A patch of helix and loop that mixes exposed hydrophobic side chains with backbone polar groups and scattered charges poses a chemical problem: a binder must cover the greasy parts without stranding polar atoms away from water. Such a site, on an anti-sigma factor antagonist from a Leptospiraceae bacterium, was the target for a nanobody. All structures here were predicted, and the binding outcomes were computed from them, not measured.

Target: MVEFEHINHPTHTIIALKGEVDLYGVGDLKKELMKYIEENKDSINSLAIDMSQLKYMDSSGIALMANLQKKVKAQGGKFYLLAVNEDIMNVLRLSALDSFFNIHESADALP

Starting nanobody: EVQLVESGGGLVQAGGSLRLSCVASGIDFKDSPNAWYRQPPGNERDWVATIYEDRTVYADSVKGRFTVSRDNAKNTLYLQMNSLEPEDTATYYCWDLFDEIWGQGTLVTVSS

Predicted complex (target, then binder):
């Protein structure tokens, strides 16, 4: 089960994920996030996914993050992952995708 | 149906070259990160190279000798392997992130 919420920030759109992103929940999450990004495309200059409370993400979750990045970049925006824990970082490294994403420790570290 | 099919493997002498191909059907490579992996006999599958958004990244062991490229019109991923060494002997697999699929592999044997 995955939950998400918007976090107030003066210059970045931040969505925090909590729980687990896996095959069973990723479809609904994708639909919600893609709709949000499209409906707010004029106000989103950057989107950050805060993963500090995310317990688990498998390859389907990584694919979702990649597709979000694609959508945001197509609108002229920038995409970030925040607070990626070591287990998730290891999944990214095994695919050499840790450099594909813009990863930062927190919203305070964003440019 | 969605599948990746590798080809181009075979037996080659040390110092030689091979070009591997991976043809995709049912998906488009151009929108996805793609990678080559290899599994040496009796060992784990190791990452070799990744291509995305015109950027390429290589494992240290192959940097300077291998080149990954993609022909979007032919929906084909390539791995040009030069200066082959016996340690490059492995089954080589291609991989697509967005669709999370692997090919069946092509065997490369480098003899001394």
């Amino acid at each position: 089960m995955v939950e998400f919420e918007h976090i107030n920030h003066p210059t970045h759109t931040i969505i925090a994920l909590k729980g687990e992103v896996d095959l069973y929940g990723v479809g609904d999450l994708k639909k919600e996030l893609m709709k949000y990004i499209e409906e707010n495309k004029d106000s989103i200059n950057s989107l950050a996914i805060d993963m500090s409370q995310l317990k688990y993400m498998d390859s389907s979750g990584i694919a979702l993050m990649a597709n979000l990045q694609k959508k945001v970049k197509a609108q002229g925006g920038k995409f970030y992952l925040l607070a990626v824990n070591e287990d998730i970082m290891n999944v990214l490294r095994l695919s050499a995708l840790d450099s594909f994403f813009n990863i930062h420790e927190s919203a305070d570290a964003l440019p | 149906e969605v599948q990746l099919v590798e080809s181009g493997g075979g037996l080659v002498q040390a110092g030689g070259s091979l070009r591997l191909s991976c043809v995709a059907s049912g998906i488009d490579f151009k929108d996805s990160p793609n990678a080559w992996y290899r599994q040496p006999p009796g060992n784990e599958r190791d990452w070799v190279a990744t291509i995305y958004e015109d950027r390429t990244v290589y494992a240290d062991s192959v940097k300077g000798r291998f080149t990954v490229s993609r022909d979007n019109a032919k929906n084909t991923l390539y791995l040009q392997m030069n200066s082959l060494e016996p340690e490059d002997t492995a089954t080589y697999y291609c991989w697509d992130l967005f669709d999370e699929i692997w090919g069946q592999g092509t065997l490369v044997t480098v003899s001394s």

Numbering ran sequentially along each chain. Each step mutated the incumbent, the best design so far, and its mutations were dropped unless the variant ranked higher.

Step 1 changed the binder's Tyr52 to His in CDR2 and Phe98 to Asn in CDR3. The tyrosine had packed against and hydrogen-bonded to target Ser99 and Phe100, while the phenylalanine lay against target Ala66, Asn67 and Lys70. The pair was a predicted loss for binding. No reliable pose emerged, perhaps because too much nonpolar surface was gone.

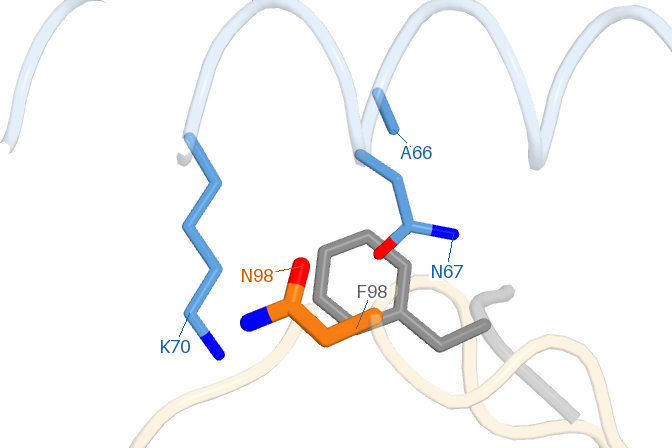
Phe98 to Asn beside target Ala66, Asn67 and Lys70, with the old side chain gray, the new one orange and target residues blue. Dashes in these pictures mark polar contacts in a single prediction; a bond that most other predictions lack is treated as absent in the text.

Step 2 altered the same contacts with Tyr52 to Phe and Phe98 to Ser. It was flagged for a predicted affinity loss, and its pose was uncertain. A ring remained at 52, so either the missing hydroxyl or the shrunken residue 98 could have been responsible.

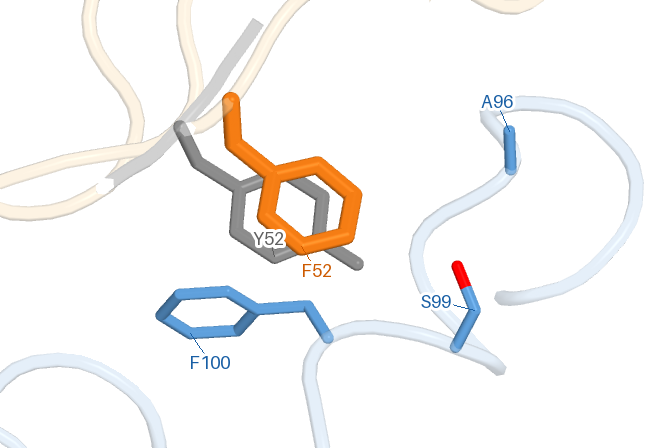
Tyr52 to Phe beside target Ala96, Ser99 and Phe100.

Step 3 combined Tyr52 to Gln with Glu53 to Pro, where the CDR2 glutamate had formed a salt bridge with target Lys73. Against the incumbent, binding was predicted to be about unchanged, so neither was kept. Gln52 hydrogen-bonded to target Ser99 and the backbones of Ala96 and Phe100, and both new residues leaned on Phe100. These contacts plausibly offset those lost.

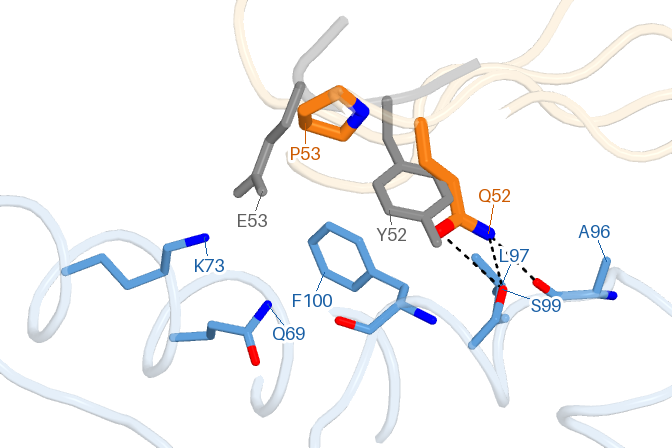
Tyr52 to Gln and Glu53 to Pro near target Lys73, Ala96, Ser99 and Phe100.

Step 4 changed Glu53 to Arg, opposite target Lys73, and Arg55 to Gln, at a CDR2 position that had grazed target Ser99. Predicted recognition of the target was poorer. No dependable pose was available to explain why.

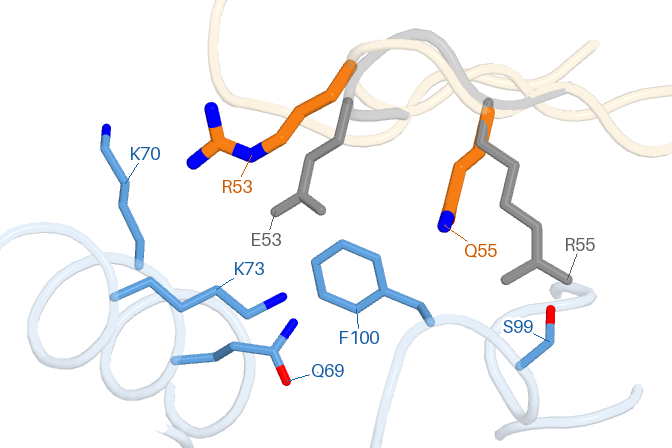
Glu53 to Arg and Arg55 to Gln, laid onto the earlier pose, near target Lys73 and Ser99.

Step 5 paired Glu53 to Arg with Pro33 to Ser in CDR1, where the proline had rested on target Leu97 and Phe100. This was a predicted gain for binding, and both mutations were carried forward. The pose shifted: Ser33 touched target Leu97 and hydrogen-bonded to the backbone of Ser95, while binder Trp47 and Thr50 bonded to the backbone of target Leu94. Arg53 had no lasting contact, so the new backbone bonds seemed the likelier cause, although neither mutation was tested alone.

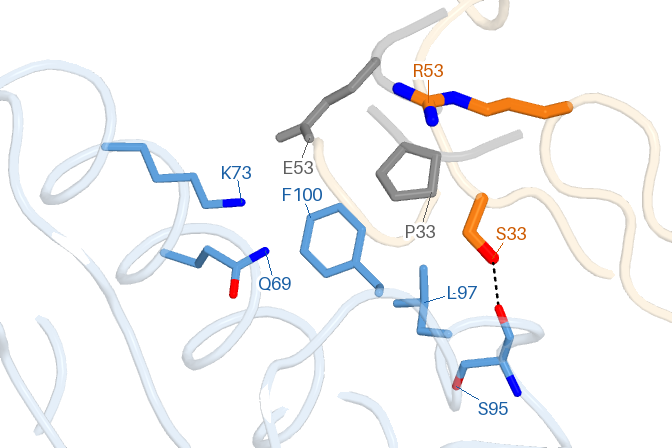
Pro33 to Ser and Glu53 to Arg near target Lys73, Ser95, Leu97 and Phe100.

Step 6 changed Arg55 to Lys and, in CDR3, Glu100 to Gln. In the shifted pose, the arginine had bonded to the backbone of target Ala96 and paired with Asp98, while the glutamate had paired with target Lys30, bonded to Asn67 and touched Ala63. The variant was flagged for a predicted affinity gain and became the incumbent. Lys55 kept the salt bridge, and Gln100 settled against target Ser60 and Ala63. Several polar contacts vanished, including binder Trp47's backbone bond, so the contacts did not explain the gain.

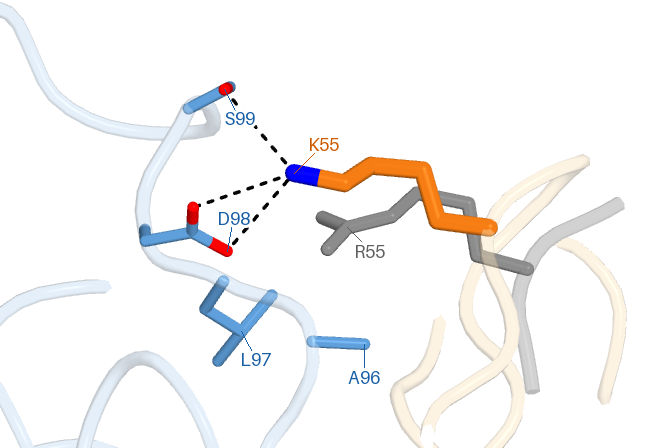
Arg55 to Lys beside target Ala96 and Asp98.

Step 7 changed Thr50 to Leu, Tyr52 to Val and Lys55 to Arg, all in CDR2. The threonine had engaged target Leu94 and Ser95, the tyrosine target Ala96, Leu97 and Phe100, and the lysine target Ala96 and Asp98. Against the incumbent, this was predicted to be a far poorer binder, with no settled pose. Losing both the threonine's hydroxyl and the broad ring probably left the target loop poorly held.

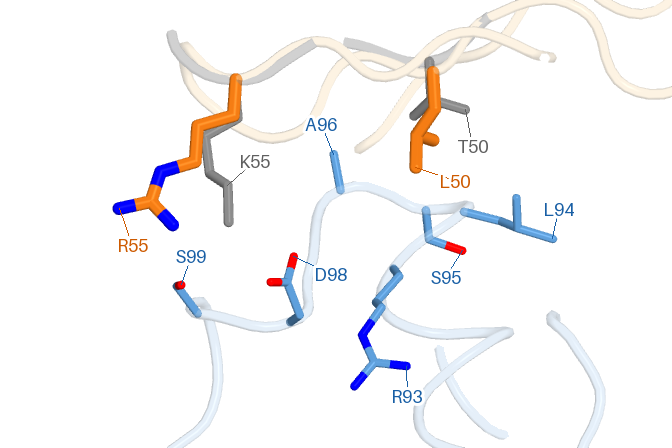
Thr50 to Leu and Lys55 to Arg, laid onto the earlier pose, near target Leu94, Ser95 and Asp98.

Step 8 changed Asp28 to Ile, Phe29 to Leu and Asn34 to Val, at CDR1 positions with no persistent target contact. Modelled recognition was better, and all three were kept. The new residues made no lasting contact either, so any benefit was presumably indirect, perhaps through loop shape.

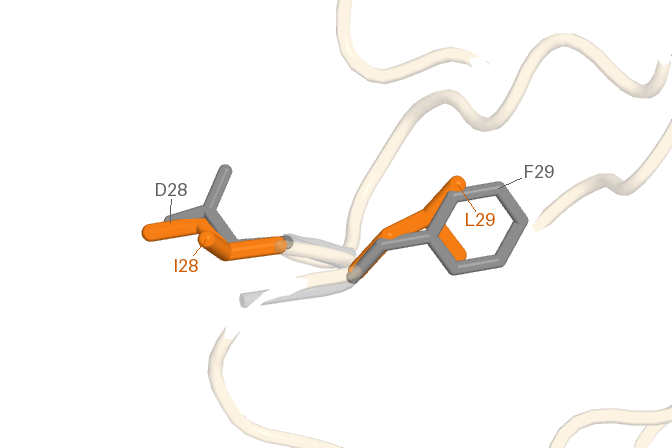
Asp28 to Ile and Phe29 to Leu, with no target residue close enough to draw.

Step 9 changed Thr50 to Ile and Val57 to Ile in CDR2. The threonine had bonded to target Leu94's backbone, and the valine had touched target Ala96. The pair was a large predicted loss for binding, and could not be placed reliably. Isoleucine branches like threonine but has no hydroxyl, which suggested that the hydrogen bond mattered, though crowding at either position was also possible.

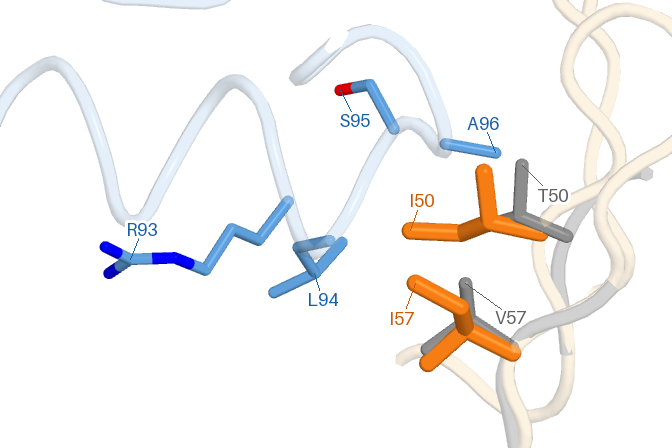
Thr50 to Ile and Val57 to Ile, laid onto the earlier pose, near target Leu94 and Ala96.

Step 10 changed the binder's Tyr52 to Leu, Leu97 to Phe and Phe98 to Ser. The two rings had shared target Leu97 and Phe100, while the CDR3 leucine had nestled among target Ser59, Ile62, Ala63 and Leu97. The variant was flagged for a large predicted affinity loss. No pose was trustworthy, probably because the hydrophobic center had been so extensively reshaped.

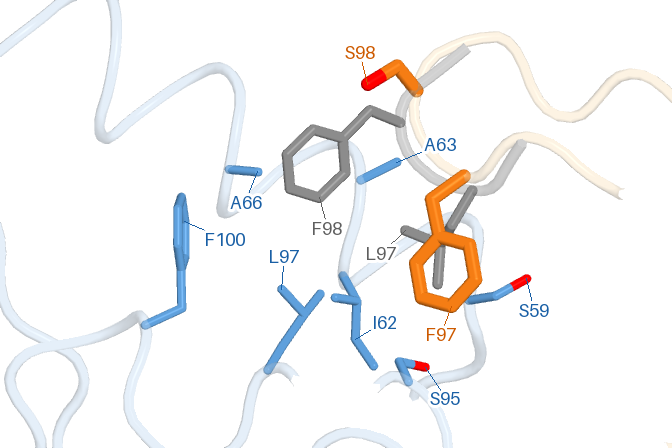
Leu97 to Phe and Phe98 to Ser, laid onto the earlier pose, near target Ile62, Ala66, Leu97 and Phe100.

Step 11 changed Thr50 to Pro, beside target Leu94 and Ser95, and binder Leu97 to Asn, against the target helix bearing Ile62. The result was predicted to bind far more poorly than the incumbent and lacked a clear pose. Proline cannot donate a hydrogen bond and asparagine suits nonpolar surroundings poorly, so either could have hurt.

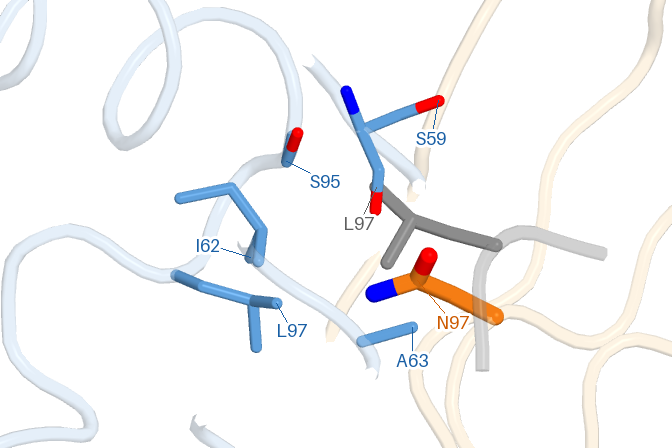
Binder Leu97 to Asn among target Ser59, Ile62, Ala63 and Leu97.

Step 12 changed Thr50 to Asn, at the bond to target Leu94, and Lys55 to Glu, where the lysine then only brushed target Ala96, Asp98 and Ser99. Predicted recognition was far poorer. Asn50 touched target Ser95 but lacked the backbone bond, and Glu55 sat near target Asp98. Charge repulsion likely compounded the missing bond.

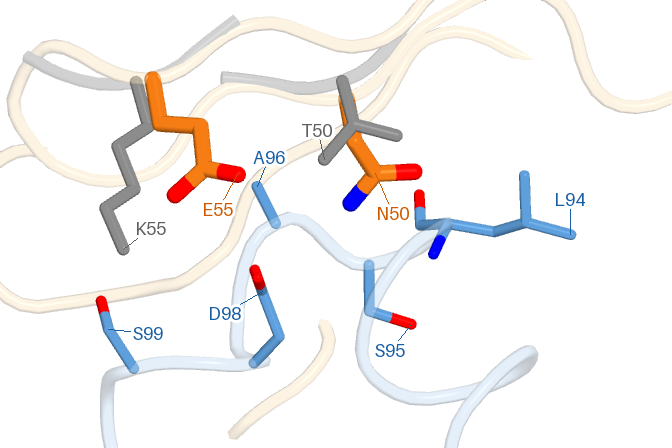
Thr50 to Asn and Lys55 to Glu near target Leu94, Ser95 and Asp98.

Step 13 changed Tyr52 to Arg and Asp99 to Asn. The tyrosine had covered target Ala96, Leu97 and Phe100, whereas the CDR3 aspartate had no regular partner. This was a computed loss for binding. Arg52 reached the same residues and Asn99 remained free, suggesting that a flexible, charged side chain suited this greasy patch less than a ring did.

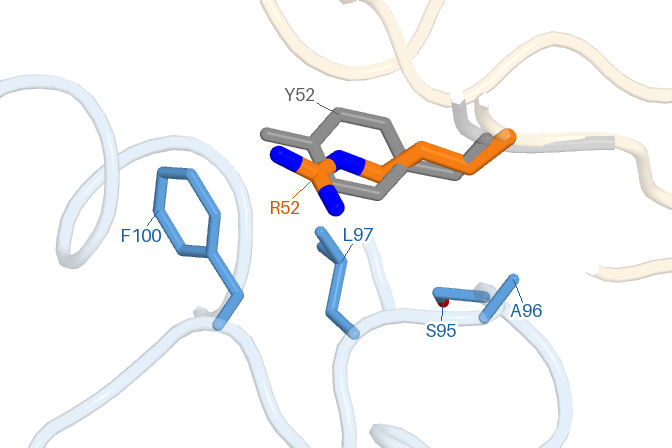
Tyr52 to Arg beside target Ala96, Leu97 and Phe100.

Step 14 changed the binder's Lys30 to Glu in CDR1 and Thr56 to Ile in CDR2, neither previously in sustained contact with the target. The pair was flagged for a predicted affinity gain and carried forward. Neither replacement engaged the target steadily, so the contacts offered no explanation.

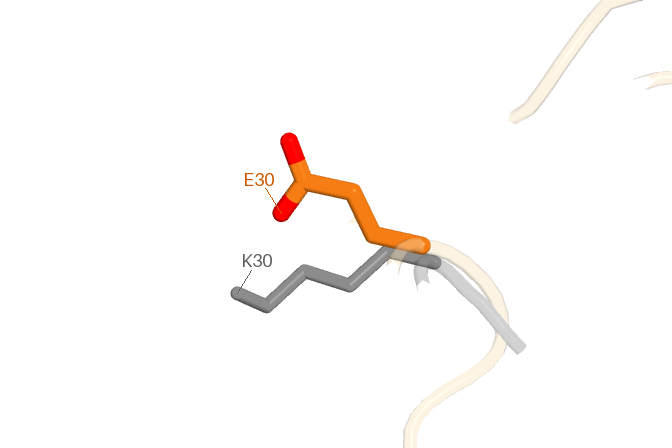
Binder Lys30 to Glu, with no target residue near enough to show.

Step 15 changed Ser33 to Thr and Tyr52 to Lys. The serine had bonded to target Ser95's backbone, and both had touched target Leu97. Against the incumbent, the variant was expected to be a far poorer binder, and no firm pose appeared. The added methyl may have crowded the backbone bond, or lysine may have brought charge onto a nonpolar surface.

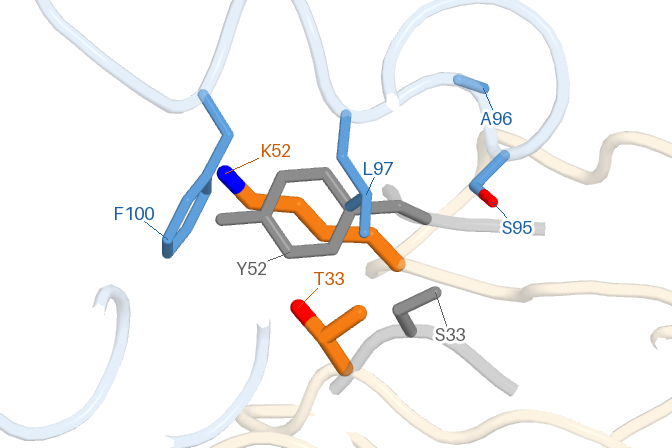
Ser33 to Thr and Tyr52 to Lys near target Ser95, Ala96, Leu97 and Phe100.

Step 16 changed Tyr52 to His and Phe98 to Leu, replacing both rings that lay on target Leu97 and Phe100. Modelled recognition was poorer. His52 kept the tyrosine's partners, but Leu98 only skimmed target Ala63, Ala66 and Asn67, and binder Leu97 lost touch with target Leu97. Looser CDR3 packing was a plausible cause.

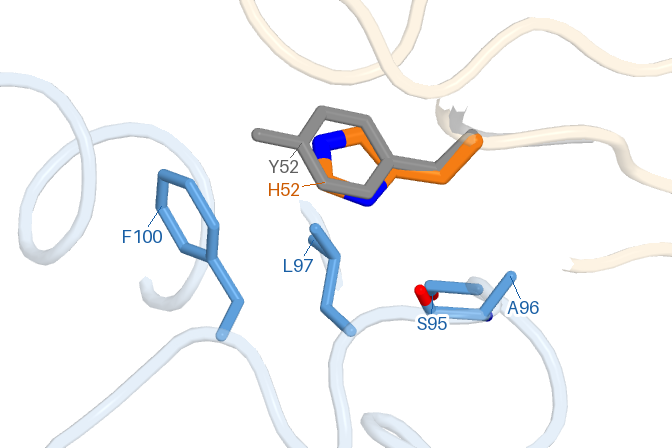
Tyr52 to His beside target Ala96, Leu97 and Phe100.

Step 17 changed Ile51 to His and Val57 to Glu in CDR2, where the isoleucine had grazed target Ala96 and the valine had rested on it. This was a large predicted loss for binding. His51 made no stable contact, while Glu57 still met target Ala96 but approached Asp98. Repulsion again seemed likely, though His51 might also have disturbed the binder's fold.

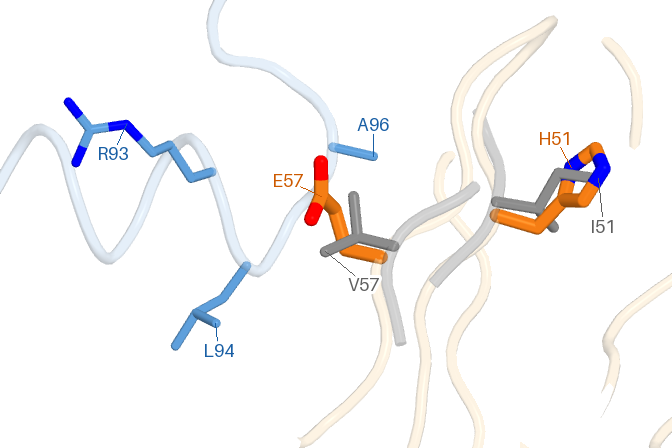
Ile51 to His and Val57 to Glu near target Arg93, Leu94 and Ala96.

The best design combined steps 5, 6, 8 and 14, and so carried Ile28, Leu29, Glu30, Ser33, Val34, Arg53, Lys55, Ile56 and Gln100. It was predicted to bind far better than the start, with moderate confidence in its modelled interface.

Final nanobody: EVQLVESGGGLVQAGGSLRLSCVASGIILEDSSVAWYRQPPGNERDWVATIYRDKIVYADSVKGRFTVSRDNAKNTLYLQMNSLEPEDTATYYCWDLFDQIWGQGTLVTVSS

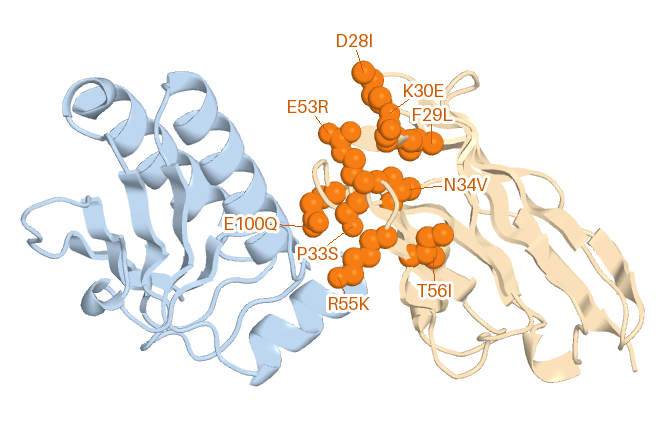
The whole final complex, with the target pale blue, the binder pale orange and side chains that differ from the start as orange spheres.

The predictions favored small hydroxyl side chains, binder Ser33 and Thr50, for bonding to the target backbone at Ser95 and Leu94. They favored aromatic rings at binder positions 52 and 98 over target Leu97 and Phe100, and a leucine at binder 97 against the helix bearing target Ile62. Around this center, binder Lys55 complemented target Asp98, binder Val57 covered target Ala96, and neutral binder Gln100 lay on target Ser60 and Ala63.

Because mutations always came in groups, these preferences remained inferences. The changes that the predictions argued against were placing acids near target Asp98, removing the hydroxyl at binder 50, putting charge at binder 52 and giving up the ring at binder 98.